Target, uroporphyrin-III C-methyltransferase from Parvarchaeum (possibly a single domain of it): MIEIARVYNHKHDDFSILVDRVWPRGLKKQDVMADLWARDIAPSNQLRKWFSHDETKWKEFRTRYIKELSSKENLSRLKEIKELEKKHVKITLLFGAKNEKYNQAVVLKSVLDKMK

Starting design, a 67-residue minibinder: NEEFDILYRIFTFLKRLAISYIENGEFEEGKEVLDILLDLSEEVGSKYTELVDMYHEVEDFYYENKN

The predicted pose of the binder on its target:
Amino acid sequence: MIEIARVYNHKHDDFSILVDRVWPRGLKKQDVMADLWARDIAPSNQLRKWFSHDETKWKEFRTRYIKELSSKENLSRLKEIKELEKKHVKITLLFGAKNEKYNQAVVLKSVLDKMK
Amino acid sequence: NEEFDILYRIFTFLKRLAISYIENGEFEEGKEVLDILLDLSEEVGSKYTELVDMYHEVEDFYYENKN
């Protein structure tokens, strides 16, 4: 089972994976108690710069991010996360963004839920 | 430490520059500086979180003030 949560709201009850490329605001390294920082699976800086938190671009952002996830490296990382889900039964993807509807963790969960 | 002091000066300069552009309504120029801070923040990682916080401050200021 894969859940998503803001890194600021996370309870340390399950295996957690931080999926931001850039370190979250206001947290020291010791304050973020993620079990893994999978920064490489996050949207590229180029895609993030283009998106610029512009909700009107959400549909195209989702399409472009899913395309980024189709690379050999990202597919390998996605499979690794699926194995962690099987091992830990439940994992939580952590994100820093204030917008809980339109962020990369929402897209990543939808992709991982469709994988075997 | 010498690496932190150098990076702190760079981030501080870029933060001040970006804020100046944004305050003057020069949002394209402000965004260009913000994007440089983003790339630097990725390179810093979790090593110097206070520097990454400067990027986040400028990011917040930019999106609060652009229309």
């Amino acid at each position: 089972m894969i859940e998503i949560a803001r890194v600021y709201n996370h309870k340390h009850d399950d295996f957690s994976i931080l999926v931001d490329r850039v370190w979250p605001r206001g947290l020291k390294k010791q304050d973020v108690m993620a079990d893994l920082w999978a920064r490489d699976i996050a949207p590229s800086n180029q895609l993030r710069k283009w998106f610029s938190h512009d909700e009107t671009k959400w549909k195209e952002f989702r399409t472009r991010y899913i395309k980024e996830l189709s690379s050999k490296e990202n597919l390998s990382r996605l499979k690794e996360i699926k194995e962690l889900e099987k091992k830990h039964v439940k994992i939580t993807l952590l994100f820093g963004a204030k917008n809980e509807k339109y962020n990369q963790a929402v897209v990543l969960k939808s992709v991982l839920d469709k994988m075997k | 430490n010498e690496e932190f002091d150098i990076l702190y000066r760079i981030f501080t300069f870029l933060k001040r520059l970006a804020i100046s552009y944004i305050e003057n309504g020069e949002f394209e120029e402000g965004k260009e500086v913000l994007d440089i801070l983003l790339d630097l923040s990725e390179e810093v990682g979790s090593k110097y979180t206070e520097l990454v916080d400067m990027y986040h401050e400028v990011e917040d200021f930019y999106y609060e003030n652009k229309n």

The site on the target was rich in basic residues. It took in a loop from Arg21 to Lys29, including Trp23 and Arg25, and a neighbouring patch with Arg39, Asp40, Asn45, Arg48, Lys49, Ser52 and His53. The binder met it with its second and third helices and the loop between them. All structures and binding outcomes here were computer predictions, with nothing measured. Each round's changes were made on the binder, starting from the best design so far, and were judged against that design.

Round 1 changed Asp35 to Tyr and Asp53 to Gly. Asp35 had rested against target Lys49, and Asp53 had hydrogen bonded to the backbone of target Gly26. The pair was predicted to impair binding. Tyr35 bonded to target Ser52 and the Lys49 backbone, but binder Lys31 lost those same bonds. Gly53 lost its contact and may also have loosened its helix.

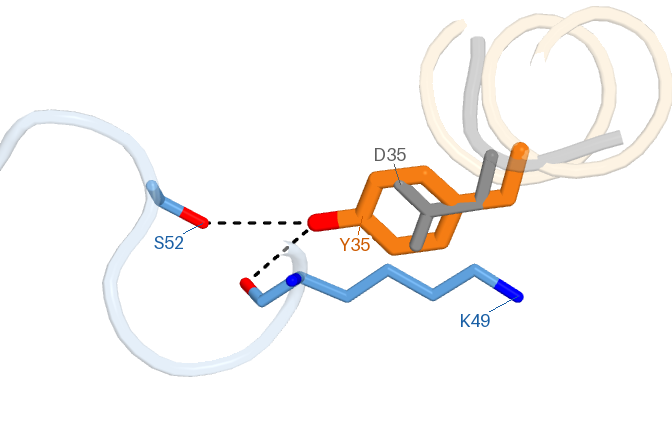
Asp35 to Tyr beside Lys49 and Ser52, with the old side chain gray, the new one orange and target residues blue. The close-ups each come from a single predicted structure, whose polar contacts are dashed; only those that persist from model to model count as bonds in the text.

Round 2 tried Asp39 to Asn and Glu42 to Gln. These acids had formed salt bridges with target Lys49 and Arg21, respectively, and both had bonded to Asn45. Predicted affinity fell sharply. The binder took a different pose in which neither amide held a steady contact, suggesting that one or both charges had helped position it.

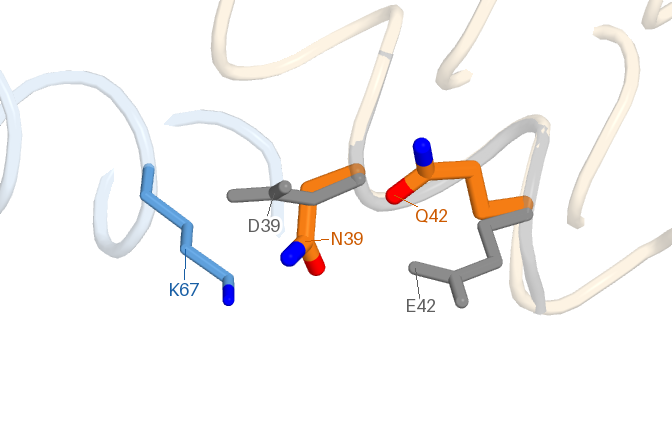
Glu42 to Gln and Asp39 to Asn near target Lys67, with the old binder laid onto the new pose.

Round 3 paired Glu28 to Lys with Asp35 to Phe. Glu28 had no steady target contact, while Asp35 lay against target Lys49. This design was predicted to bind more tightly and became the best so far. Binder Lys28 stayed off the target, and Phe35 packed on Lys49. A ring may suit the lysine's hydrocarbon stem, though either change could have been responsible.

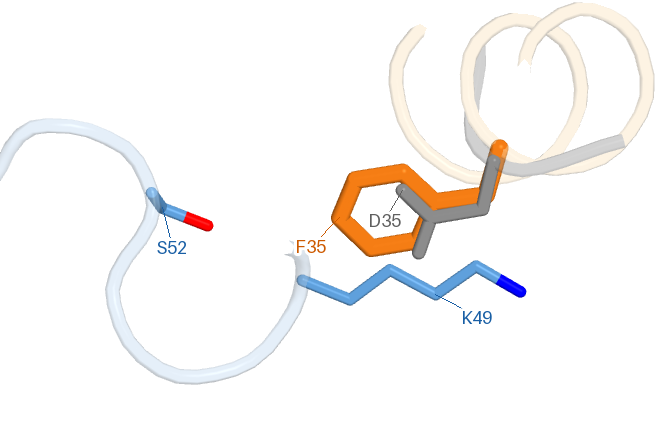
Asp35 to Phe with target Lys49 and Ser52.

Round 4 brought Leu38 to Met and Ser46 to Ala. Leu38 had sat against target Asn45, Arg48 and Lys49, and Ser46 against Trp23 and Lys29. The changes were expected to enhance affinity, and both were kept. The partners stayed the same, while binder Glu59 regained a salt bridge with target Arg25 lost in round 3. Flexible Met or less polar Ala may simply have fitted better.

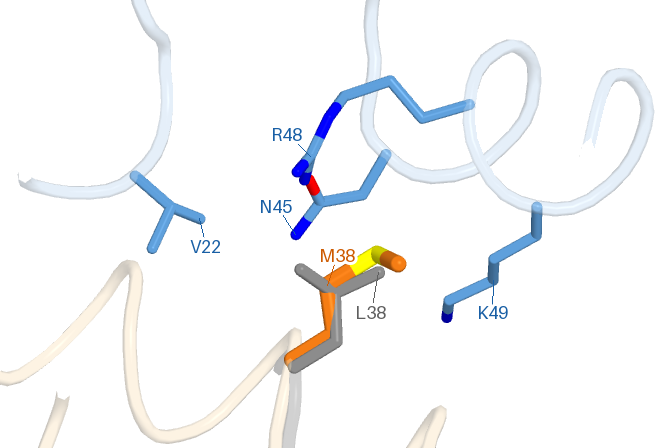
Leu38 to Met among target Val22, Asn45, Arg48 and Lys49.

In round 5 the changes were His56 to Gln and Asp60 to Glu. His56 had lain on target Arg25 and bonded to the backbones of Trp23 and Arg25, and Asp60 had paired with Arg25. Binding was predicted to be far weaker. Glu60 kept its salt bridge and also reached target Lys98, but Gln56 lost the Arg25 backbone bond and binder Glu59 let go of Arg25. A looser grip on this loop was a plausible cause.

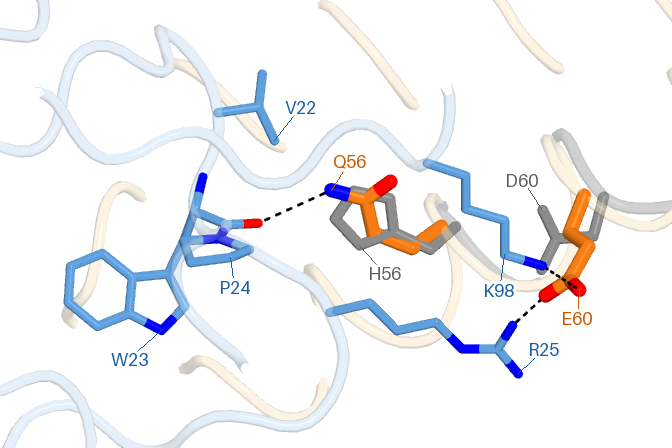
His56 to Gln and Asp60 to Glu with target Trp23, Arg25 and Lys98.

Round 6 combined Glu42 to Asp with His56 to Tyr. Glu42 had touched target Arg21, Arg39 and Asn45, and His56 had held Trp23 and Arg25. Predicted affinity was about unchanged, so neither was adopted. Asp42 moved the salt bridge from Arg21 to Arg39. Tyr56 lost the Arg25 backbone bond but spread over target Trp23, Pro24 and Arg25, perhaps compensating.

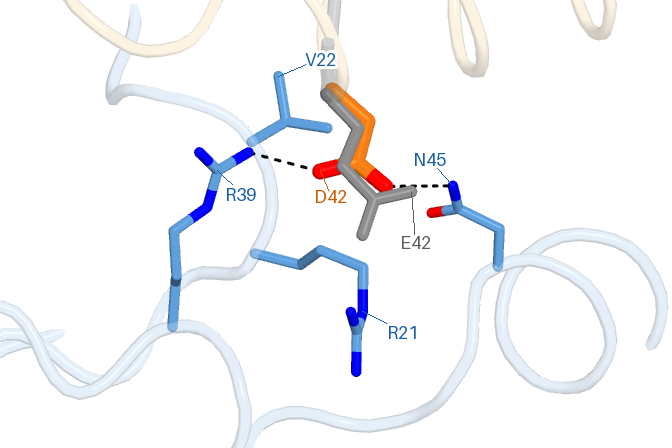
Glu42 to Asp with target Arg21, Arg39 and Asn45.

Round 7 repeated Glu42 to Asp, by target Arg21, alongside His56 to Gln, on the Trp23 and Arg25 backbones. This was predicted to destabilize the complex greatly. Asp42 behaved much as before, and only position 56 differed from round 6, so Gln was the poorer residue there. Both Gln and Tyr lacked the Arg25 backbone bond, which pointed to the value of a ring against the loop.

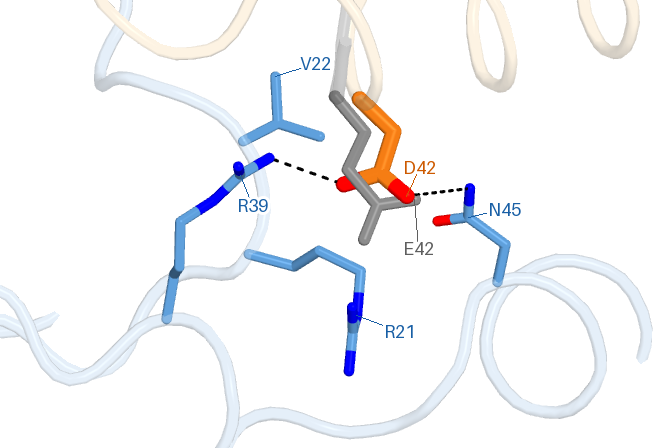
Glu42 to Asp near target Arg21, Val22, Arg39 and Asn45.

Round 8 introduced Ile22 to Val and Glu42 to Tyr. Ile22, in the first helix, had no steady target contact, whereas Glu42 had its salt bridge to target Arg21. Predicted affinity rose, and both changes were carried forward. Binder Val22 remained clear of the target. Tyr42 packed on target Arg21 and Arg39, kept the backbone bond to Arg39 and hydrogen bonded to Asp40. Aromatic rings sit well against arginines, making Tyr the likelier contributor.

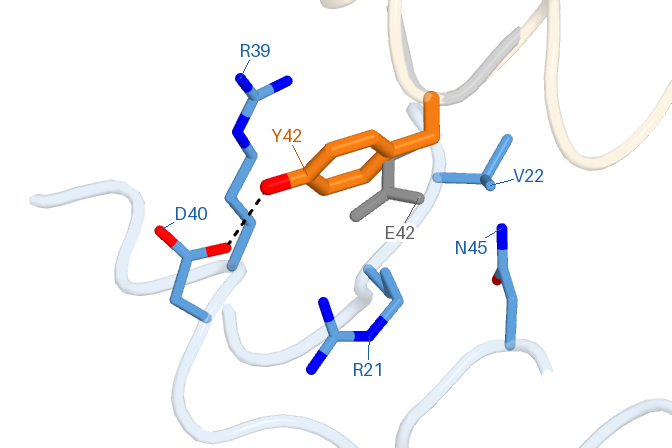
Glu42 to Tyr with target Arg21, Arg39 and Asp40.

Round 9 tested Lys31 to Leu and Met38 to Phe. Lys31 had bonded to target Ser52, and Met38 had packed on Asn45, Arg48 and Lys49. The variant was predicted to bind much more weakly. Leu31 traded the bond for contact with Lys49, Phe38 leaned toward target Arg21 and Val22, and binder Asp39 lost its Lys49 salt bridge. A rigid ring may have crowded this spot.

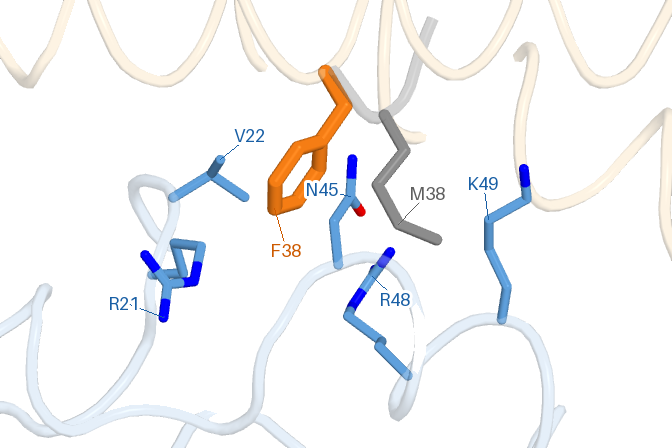
Met38 to Phe among target Arg21, Val22, Asn45, Arg48 and Lys49.

Round 10 made Phe35 to Asp and Thr49 to Ser, at residues resting on target Lys49 and Trp23, respectively. A large drop in affinity was predicted. Asp35 still touched Lys49 but formed no salt bridge, and Ser49 only grazed Trp23. Both changes removed nonpolar surface, a likely cost.

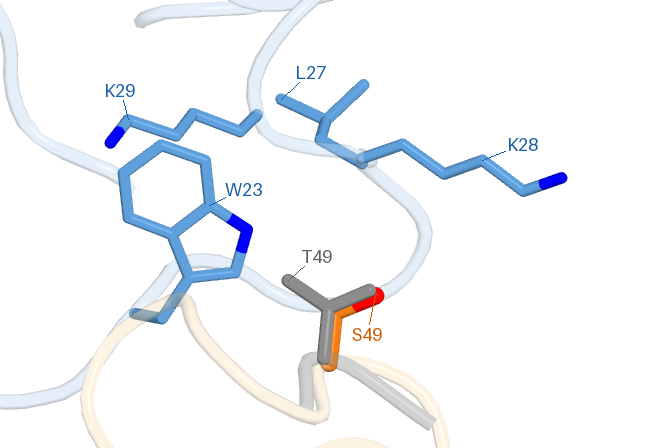
Thr49 to Ser near target Trp23, Leu27, Lys28 and Lys29.

Round 11 changed Ser41 to Lys and Glu59 to Arg. Ser41 had just brushed target Val22, while Glu59 had engaged Arg25 and His53. Binding was predicted to be severely impaired, and no reliable pose emerged. Adding positive charge opposite a basic surface could well have caused repulsion.

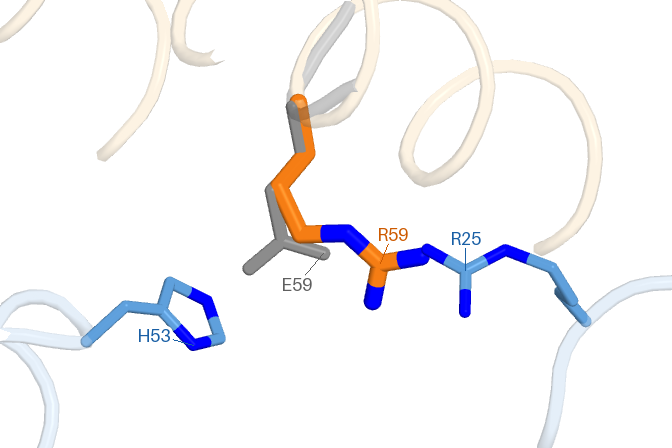
Glu59 to Arg by target Arg25 and His53, with the variant laid onto the earlier pose.

Round 12 took Phe35 to Tyr, against target Lys49, and His56 to Tyr, against Trp23 and Arg25. The pair was expected to reduce affinity. Tyr35 added bonds to target Ser52 and the Lys49 backbone, but Tyr56 missed the Arg25 backbone bond and binder Glu59 lost its salt bridge. With Tyr56 tolerated in round 6, the hydroxyl at 35 was a suspect, though the surrounding design had changed too.

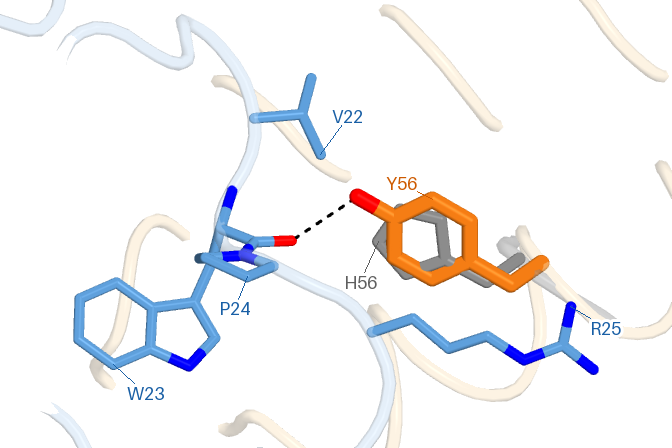
His56 to Tyr with target Trp23, Pro24 and Arg25.

Round 13 involved Glu59 to Ala and Asp60 to Asn. Both acids had formed salt bridges with target Arg25, and Glu59 had also held His53. Predicted affinity plunged. The binder could no longer be placed with confidence, consistent with Arg25 needing an acidic partner.

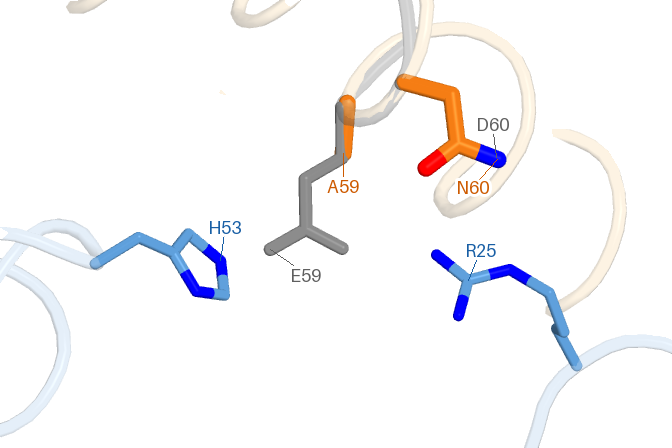
Glu59 to Ala and Asp60 to Asn by target Arg25 and His53, with the variant laid onto the earlier pose.

Round 14 tried Tyr42 to Phe and Asp60 to Ala. Tyr42 had bonded to target Asp40 while packing on Arg21 and Arg39, and Asp60 had paired with Arg25. Weaker binding was predicted. Phe42 kept the packing without the Asp40 bond, and Arg25 lost its salt bridges to the binder. Either loss could have mattered.

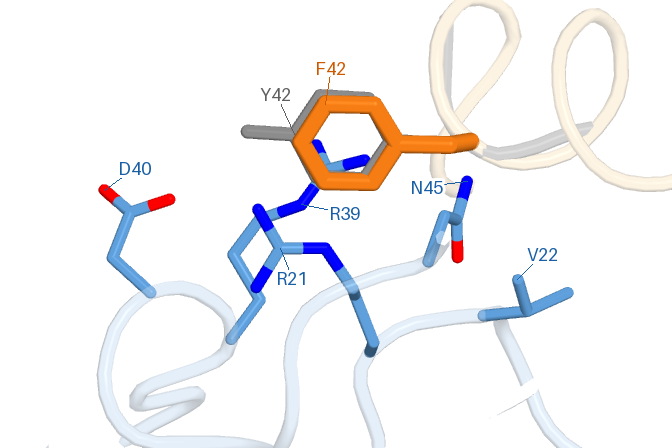
Tyr42 to Phe with target Arg21, Arg39 and Asp40.

Round 15 paired Met38 to His with Thr49 to Phe. Met38 had lain on target Asn45, Arg48 and Lys49, and Thr49 on Trp23. The complex was predicted to be much less stable. His38 bonded to Asn45 and Arg48, and Phe49 touched target Trp23 and Lys28, but binder Asp39 and Glu59 lost their salt bridges. As in round 9, a ring at 38 may have disturbed the fit.

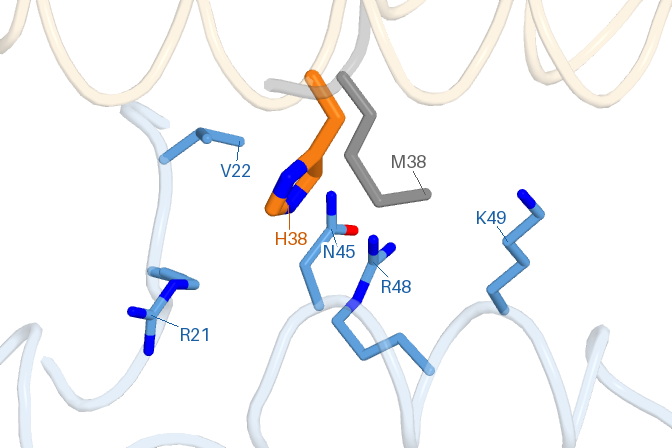
Met38 to His among target Arg21, Val22, Asn45 and Arg48.

Round 16 combined Tyr42 to Phe, at the contact with target Asp40 and its nearby arginines, with Ala46 to Leu, against Trp23 and Lys29. This was expected to reduce affinity steeply. Phe42 again lacked the Asp40 bond, and Leu46 extended to target Trp37. The drop exceeded that of round 14, hinting that Leu was too bulky.

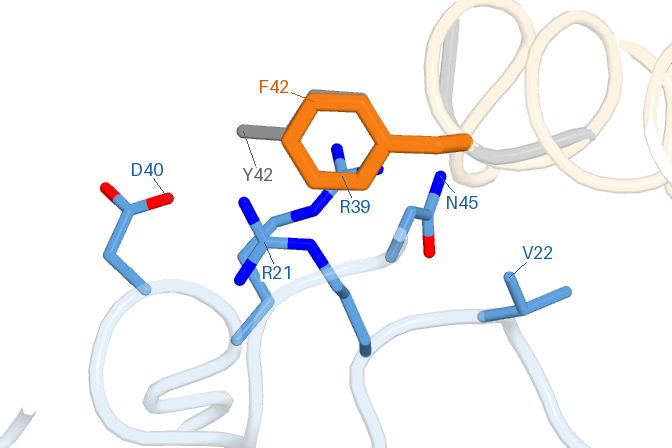
Tyr42 to Phe near target Arg21, Val22, Arg39, Asp40 and Asn45.

Round 17 brought Ser41 to Ala and Asp53 to Pro. Ser41 had skimmed target Val22, and Asp53 had bonded to the Gly26 backbone. The design was predicted to bind far more weakly. Ala41 still hardly touched Val22, Pro53 lost its contact, and binder Ala46 slid from target Trp23 and Lys29 to Trp37. Proline probably distorted the third helix.

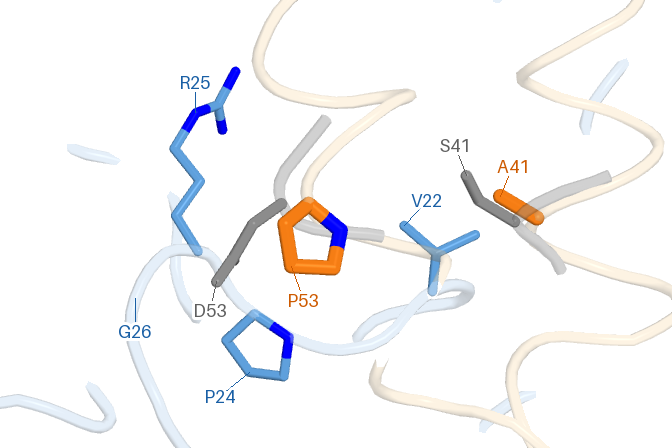
Asp53 to Pro and Ser41 to Ala with target Val22, Pro24, Arg25 and Gly26.

Round 18 changed Phe35 to Leu, on target Lys49, and Asp53 to Asn, on the Gly26 backbone. Predicted affinity fell a long way. Both new residues kept those contacts, but binder Met38 came away from target Arg48 and Lys49, and Asp39 lost its salt bridge. Losing the ring, the negative charge or both may have been to blame.

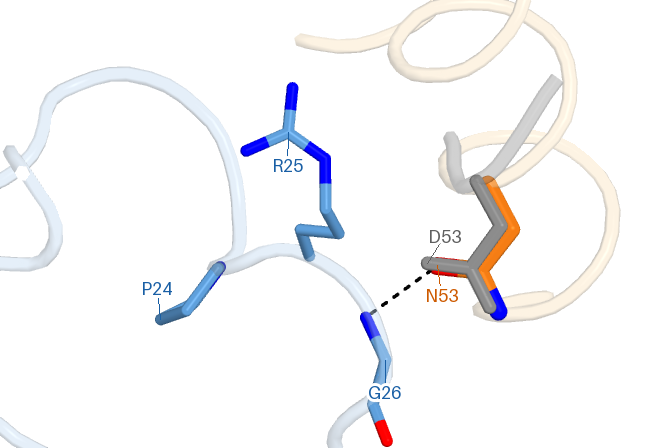
Asp53 to Asn with target Pro24, Arg25 and Gly26.

Round 19 tested Ser41 to Val and Val52 to Phe. Ser41 had scarcely reached target Val22, and Val52 had packed on Trp23. The pair was predicted to impair binding heavily. Val41 now packed on Val22, and Phe52 on target Val22, Trp23 and Trp37, but binder Ala46 lost Trp23 and Lys29. The added bulk seemed to push the binder's loop away.

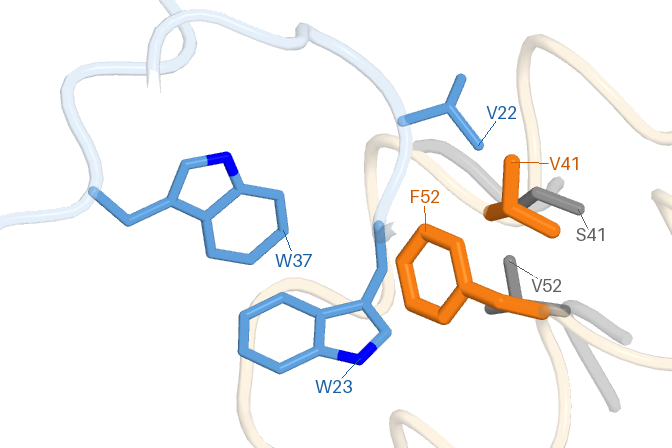
Val52 to Phe and Ser41 to Val with target Val22, Trp23 and Trp37.

The best design overall came from round 8 and carried Ile22 to Val, Glu28 to Lys, Asp35 to Phe, Leu38 to Met, Glu42 to Tyr and Ser46 to Ala. It was predicted to bind far more tightly than the start, with a confidently modelled interface.

Final design: NEEFDILYRIFTFLKRLAISYVENGEFKEGKEVLFILMDLSYEVGAKYTELVDMYHEVEDFYYENKN

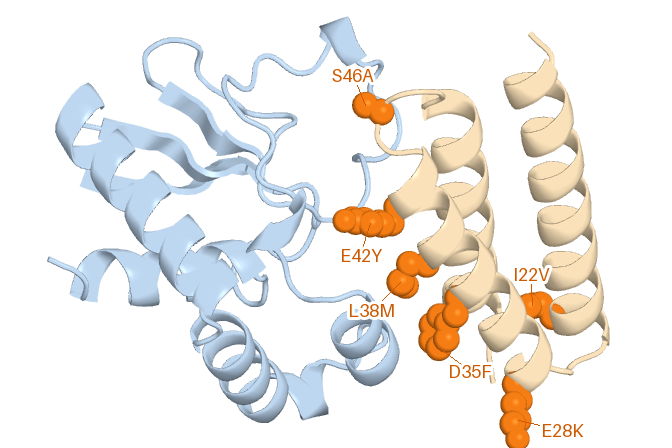
The whole final complex, with the target pale blue, the binder pale orange and side chains that differ from the start as orange spheres.

Since changes came in pairs, most single-position preferences remained inferences. On the binder's second helix, the predictions favored Phe35 and a flexible Met38 against target Lys49, an acid at 39 to pair with that lysine, and Tyr42 against target Arg21, Arg39 and Asp40. Around target Trp23 they favored compact side chains: binder Ala46, Thr49 and Val52. On the third helix they favored Asp53 at the target's Gly26 backbone, a ring at 56, preferably His, and acids at 59 and 60 facing target Arg25.

They disfavored stripping those acids, adding positive charge at 41 and 59, rings at 38, Gln at 56, Gly or Pro at 53, and extra bulk around target Trp23. New contacts often came with poorer predicted binding when existing ones were displaced.